# Nanobody mutations against a 4-vinyl reductase 4VR domain-containing protein

The target is a 4-vinyl reductase 4VR domain-containing protein from the TACK group.

Target sequence: MDPSFFDLVNLALCTAINRICGKERAEEIFKEAGKIMFSLIKSNVIGENPITTLKNIARYLERSGYMERIEIKETDEGLQLDMYGVSVLRSSDTLVRSGMAPSHIMTNIMFAALREAGIEAELRELEIDVDKGHVREIWVFKKD

Starting nanobody sequence: EVQLVESGGGLVQAGGSLRLSCVASGITIDRRLMAWYRQPPGNERDWVATIYGSSTRYADSVKGRFTVSRDNAKNTLYLQMNSLEPEDTATYYCWDLRENIWGQGTLVTVSS

Modelled complex:
């Protein structure tokens, strides 16, 4: 499948969901999709601890061609993720610039994995650099 | 070198209580995200409880019976286990997220 066709399909589906349901409902739908996706791949990715599980999810997504490289770094309050060769880079940039929710597939899969270990995380910062083909996410772990 | 050492396991009758300890060295546990896991005989490790700052969360199977806490002066994480059931039989491990390390575990056996 042509990678640029996959990116167009992502843009069309996410845009339609945002327009029909609104941004907040779109975010709920994408979170549910991530939870479903985690349940479907769980036996391939579950590790001895949550960090290992996240790294295994990263490898799974790399092997599937969704992203070329996913780097995970622990920070004082959470995690920093750096993604390269993102198949949905342009569609995600377009959605965000248009005030719409992007699919956040990797993020939502990984949040579902963390939640199974009683870890709630939220996306604090999202930076999309289309020219460099780089996405950075800063996650913070929630304290109640 | 960072180490976590669990203790306090043993044989207990159903309905009884135990308190597990996890003593940390090489790190200060204050406010860190830490968790208890358990591995029943012949099974995978299962999540039990997580503590982060003052926030605590529990697996459904232990809610209301187990309490995770820490004593910063002793650099020790605790798991208070009440109303123990035979299904709670497992080796219990503590885990630190930042260093991504386990202790060696402490065995809890709950007899009926």

All structures and binding effects described here are computational predictions, not measurements.

## Step 1: Y52R

Y52R, in CDR2, is predicted to weaken binding greatly. The tyrosine lies against target F141, K142 and K143, whereas the arginine variant cannot be placed reliably. Losing an aromatic ring and adding positive charge beside two lysines may both contribute.

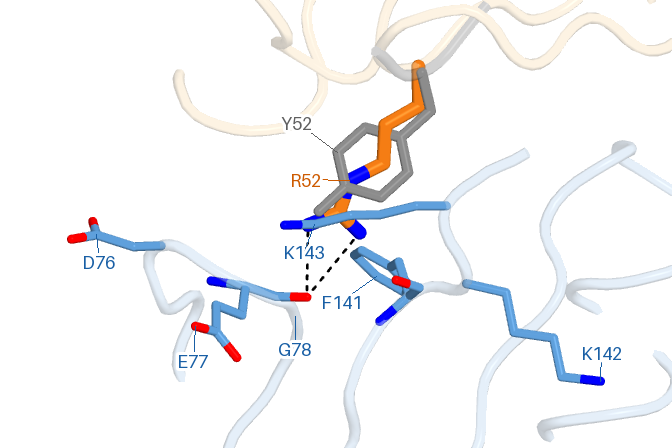
Y52R near target F141, K142 and K143, with the old side chain gray, the new one orange and target residues blue. Throughout, dashed lines are the polar contacts of just the one model drawn; the text goes by what most predictions agree on, which may be fewer bonds.

## Step 2: N100M

The CDR3 mutation N100M ranks far lower than the parent sequence. The asparagine hydrogen-bonds to target N49 and touches I51. Methionine lacks its polar amide, which may explain why no dependable complex emerges.

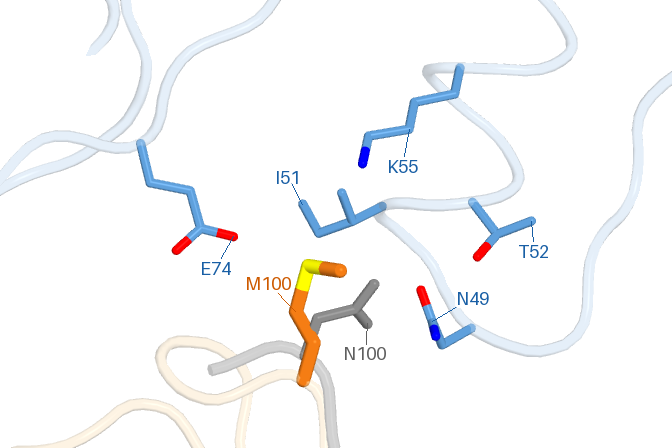
N100M beside target N49, I51 and E74.

## Step 3: G53Y

Predicted binding is improved by G53Y in CDR2, which joins the parent sequence. Glycine makes no consistent contact, while tyrosine reaches target K143, plausibly covering the hydrocarbon portion of that lysine.

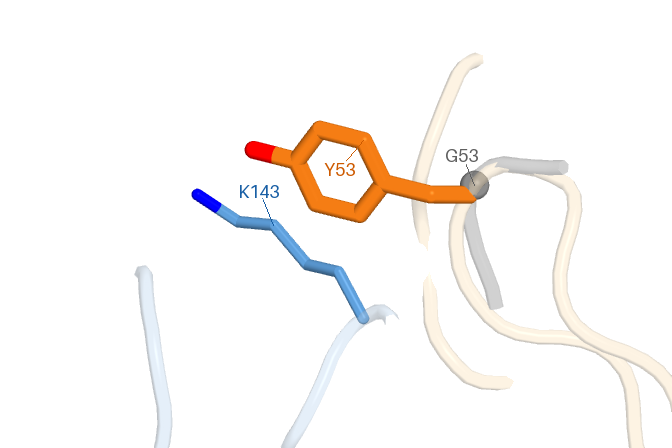
G53Y beside target K143.

## Step 4: T50E

T50E, in CDR2, is expected to hurt considerably. Threonine hydrogen-bonds to the backbone of target A117 and rests against G118; with glutamate, the binding mode becomes uncertain. A longer, charged side chain probably fits poorly against this backbone.

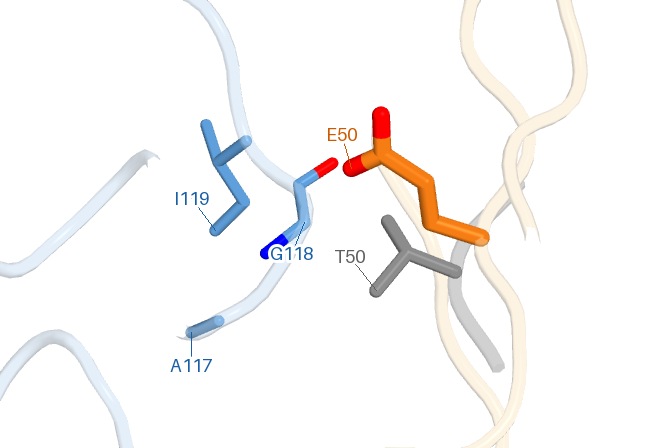
T50E near target A117, G118 and I119.

## Step 5: N100Q

N100Q leaves predicted binding essentially unchanged and is not retained. Glutamine still touches target I51 but hydrogen-bonds to E74 instead of N49, while binder R98 loses its packing against target D76. Compared with methionine, this suggests that an amide matters more than its particular partner.

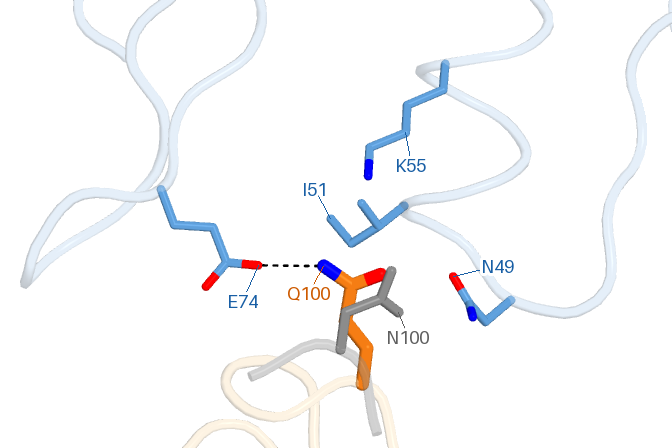
N100Q among target N49, I51, K55 and E74.

## Step 6: T50N

T50N is predicted to be harmless but offers no gain, so threonine stays. Asparagine keeps the hydrogen bond to target A117 and replaces G118 packing with a second backbone bond. Elsewhere, binder R98 gains contact with target E74 and T75, and binder Y37 leaves target P50. These changes may offset one another.

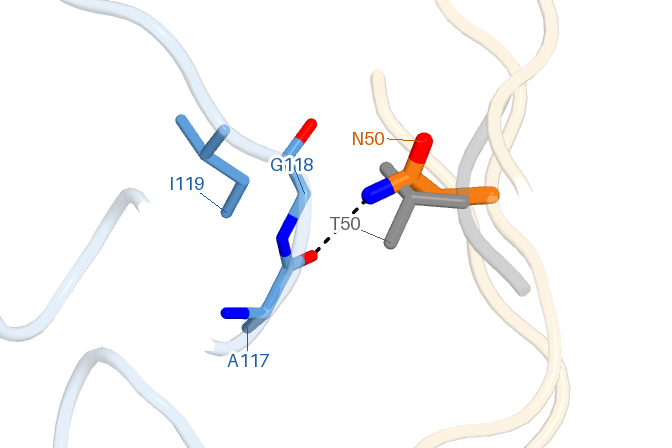
T50N alongside target A117, G118 and I119.

## Step 7: T50I

T50I ranks lower. Isoleucine still touches target G118 but lacks the hydroxyl that bonds to A117, a likely cause of the decline. Binder W47 also shifts its hydrogen bond from the target's A117 backbone to that of E116, and binder Y52 gains one to the target's E77 backbone.

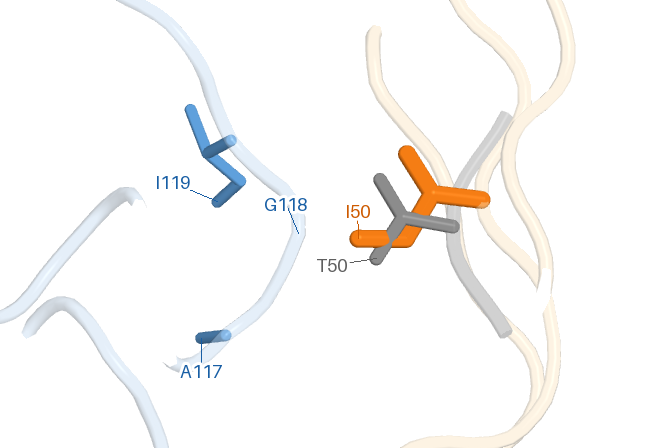
T50I with target A117, G118 and I119.

## Step 8: R98E

Predicted binding is sharply reduced by R98E in CDR3. Arginine forms a salt bridge with target D76, whereas glutamate only grazes target E74. This acidic patch probably repels another negative charge.

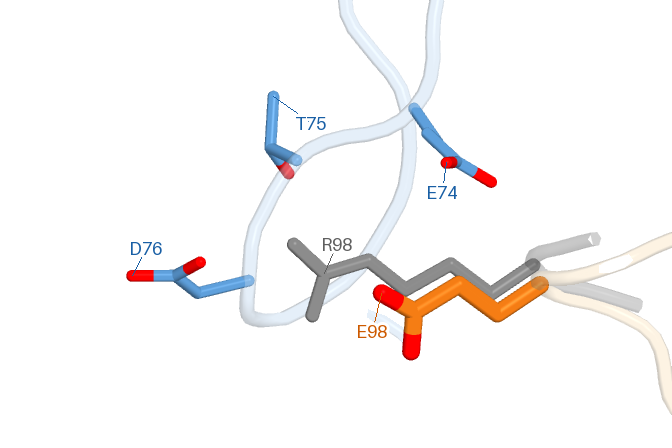
R98E near target E74, T75 and D76.

## Step 9: T50S

T50S is predicted to be very harmful. Serine preserves the hydrogen bond to target A117 but loses the packing against G118. The bond alone thus seems insufficient, although this small contact change does not fully explain so large an effect.

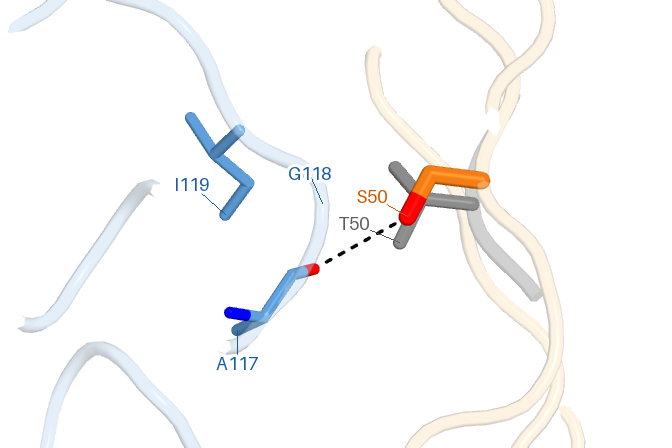
T50S beside target A117, G118 and I119.

## Step 10: R98K

R98K is predicted to strengthen binding and is carried forward. Lysine retains the salt bridge to target D76 without arginine's additional packing there, and binder Y37 loses contact with target P50. The conserved charge suits the site, but the contacts do not explain the gain.

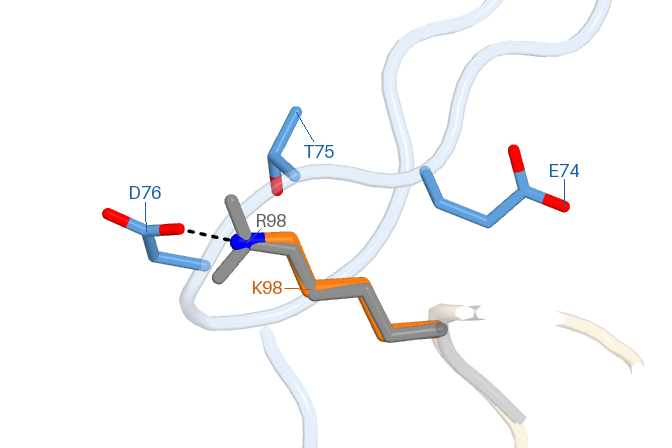
R98K with target E74, T75 and D76.

## Step 11: R57K

The CDR2 mutation R57K ranks higher and enters the parent sequence. Both side chains lie against target G118, while binder T50 stops packing against that glycine. No clear reason for the improvement appears in these contacts.

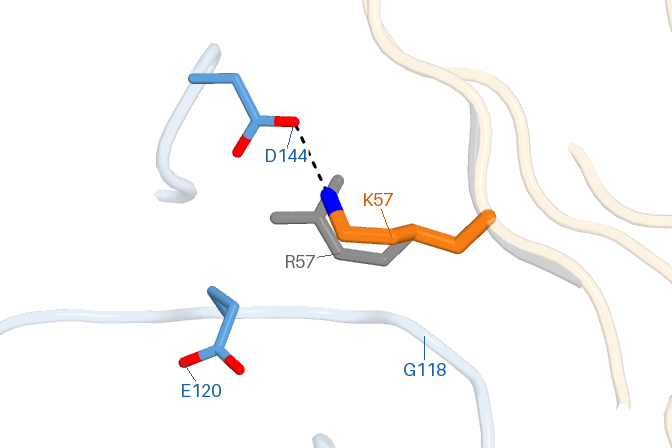
R57K near target G118, E120 and D144.

## Step 12: L33I

L33I, in CDR1, is expected to hurt. Both isomers contact target I119 and F141, but binder S55 loses its hydrogen bond to target D144 as binder T50 regains contact with target G118. Branching nearer the backbone may subtly disturb the fit.

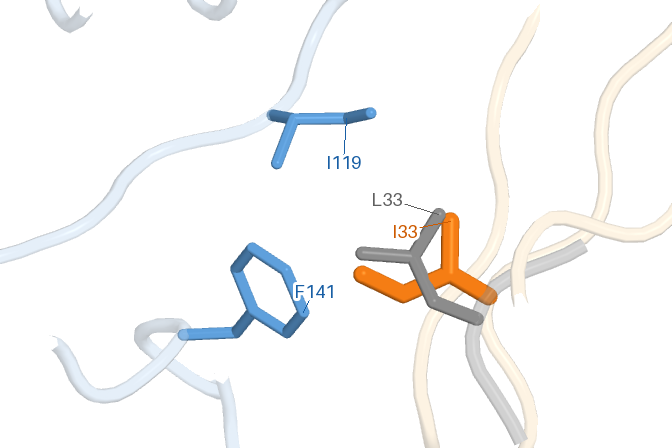
L33I beside target I119 and F141.

## Step 13: L33K

L33K ranks far lower. Leucine's contacts with target I119 and F141 give way to an unreliable complex, presumably because burying a charge against this hydrophobic pair is costly.

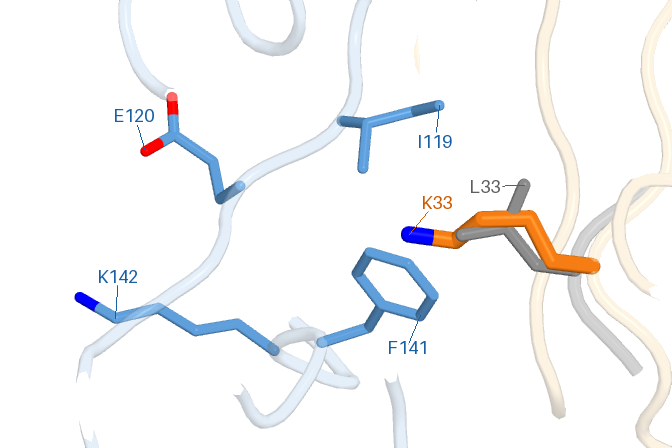
L33K among target I119, E120, F141 and K142.

## Step 14: K98T

K98T is predicted to weaken binding severely. Lysine touches target T75 and pairs with D76; the threonine variant has no convincing placement. Together with R98E, this points to a need for a long, positively charged side chain.

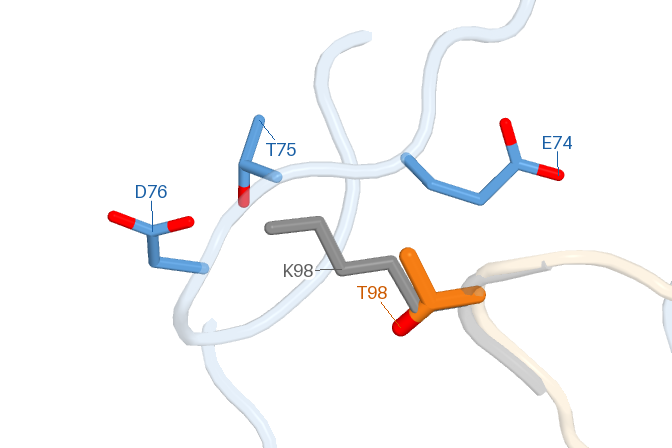
K98T alongside target E74, T75 and D76.

## Step 15: S55I

S55I, in CDR2, is expected to help and is kept. Isoleucine gives up serine's hydrogen bond to target D144 but packs against both K143 and D144. Binder Y52 leaves target K142 and K143 to touch I119 and hydrogen-bond to the E120 backbone, while binder Y53 gains target F141. The benefit may come from added nonpolar surface, this rearrangement, or both.

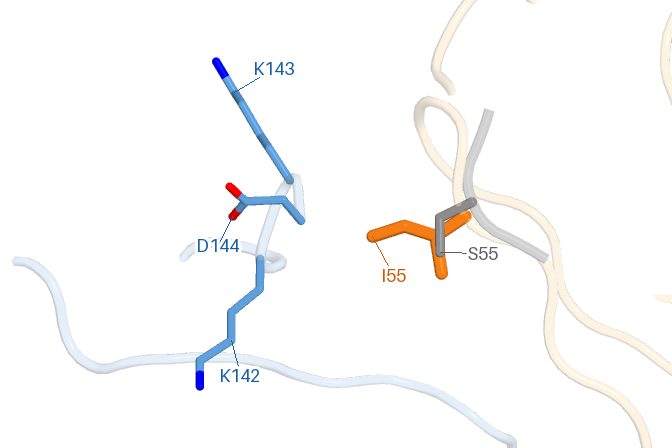
S55I near target K142, K143 and D144.

## Step 16: W95M

With W95M in CDR3, predicted binding is greatly reduced. Tryptophan spans target N49, P50 and I51, whereas methionine yields no trustworthy complex. A narrow, flexible chain probably cannot replace the broad ring.

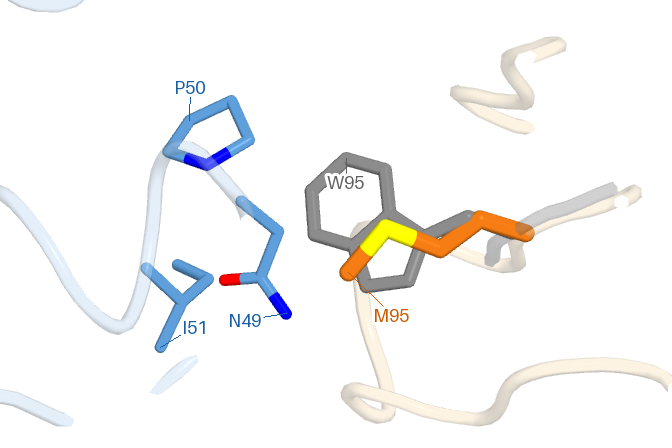
W95M, overlaid on the parent's pose, beside target N49, P50 and I51.

## Step 17: T50G

T50G ranks much lower. Glycine loses the hydrogen bond to target A117 and makes no persistent contact. Binder Y52 returns from target I119 and E120 to K142 and K143, and binder Y53 loses target F141, suggesting that the damage spreads along CDR2.

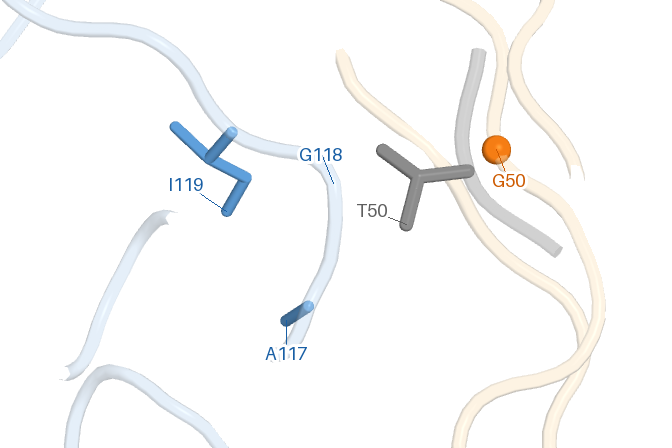
T50G near target A117, G118 and I119.

## Final design: G53Y, S55I, R57K and R98K

The best design combines these four mutations, ranks far higher than the starting nanobody and has a confidently predicted interface.

Final sequence: EVQLVESGGGLVQAGGSLRLSCVASGITIDRRLMAWYRQPPGNERDWVATIYYSITKYADSVKGRFTVSRDNAKNTLYLQMNSLEPEDTATYYCWDLKENIWGQGTLVTVSS

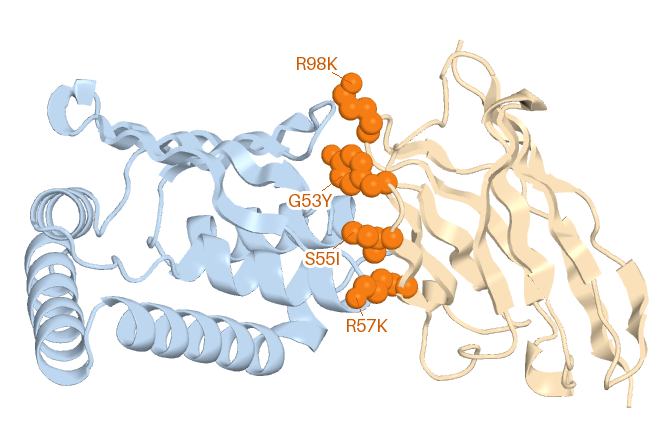
The final complex, with the target pale blue, the binder pale orange and the mutated side chains as orange spheres.

## What the predictions favor

The predictions favor hydrophobic and aromatic side chains over two target patches. Binder L33 and Y52 cover target I119 and F141, binder W95 covers target N49, P50 and I51, and binder L97 bridges the two. Framework W47 and W102 add contacts with target A117 and G118, and E48 and N49, respectively, though like L97 they are untested. Near target K143, the bulkier binder residues Y53 and I55 are preferred to glycine and serine.

Among the polar positions, binder residue 50 appears to need a neutral hydrogen-bond donor larger than serine, such as threonine or asparagine, facing the target's A117 backbone. Binder position 100 accepts either amide. Position 98 favors positive charge opposite target D76, and lysine outranks arginine both there and at binder position 57.

In the binder, the predictions argue against lysine or isoleucine at 33, arginine at 52, methionine at 95 or 100, loss of positive charge at 98, and acidic, purely nonpolar or very small residues at 50.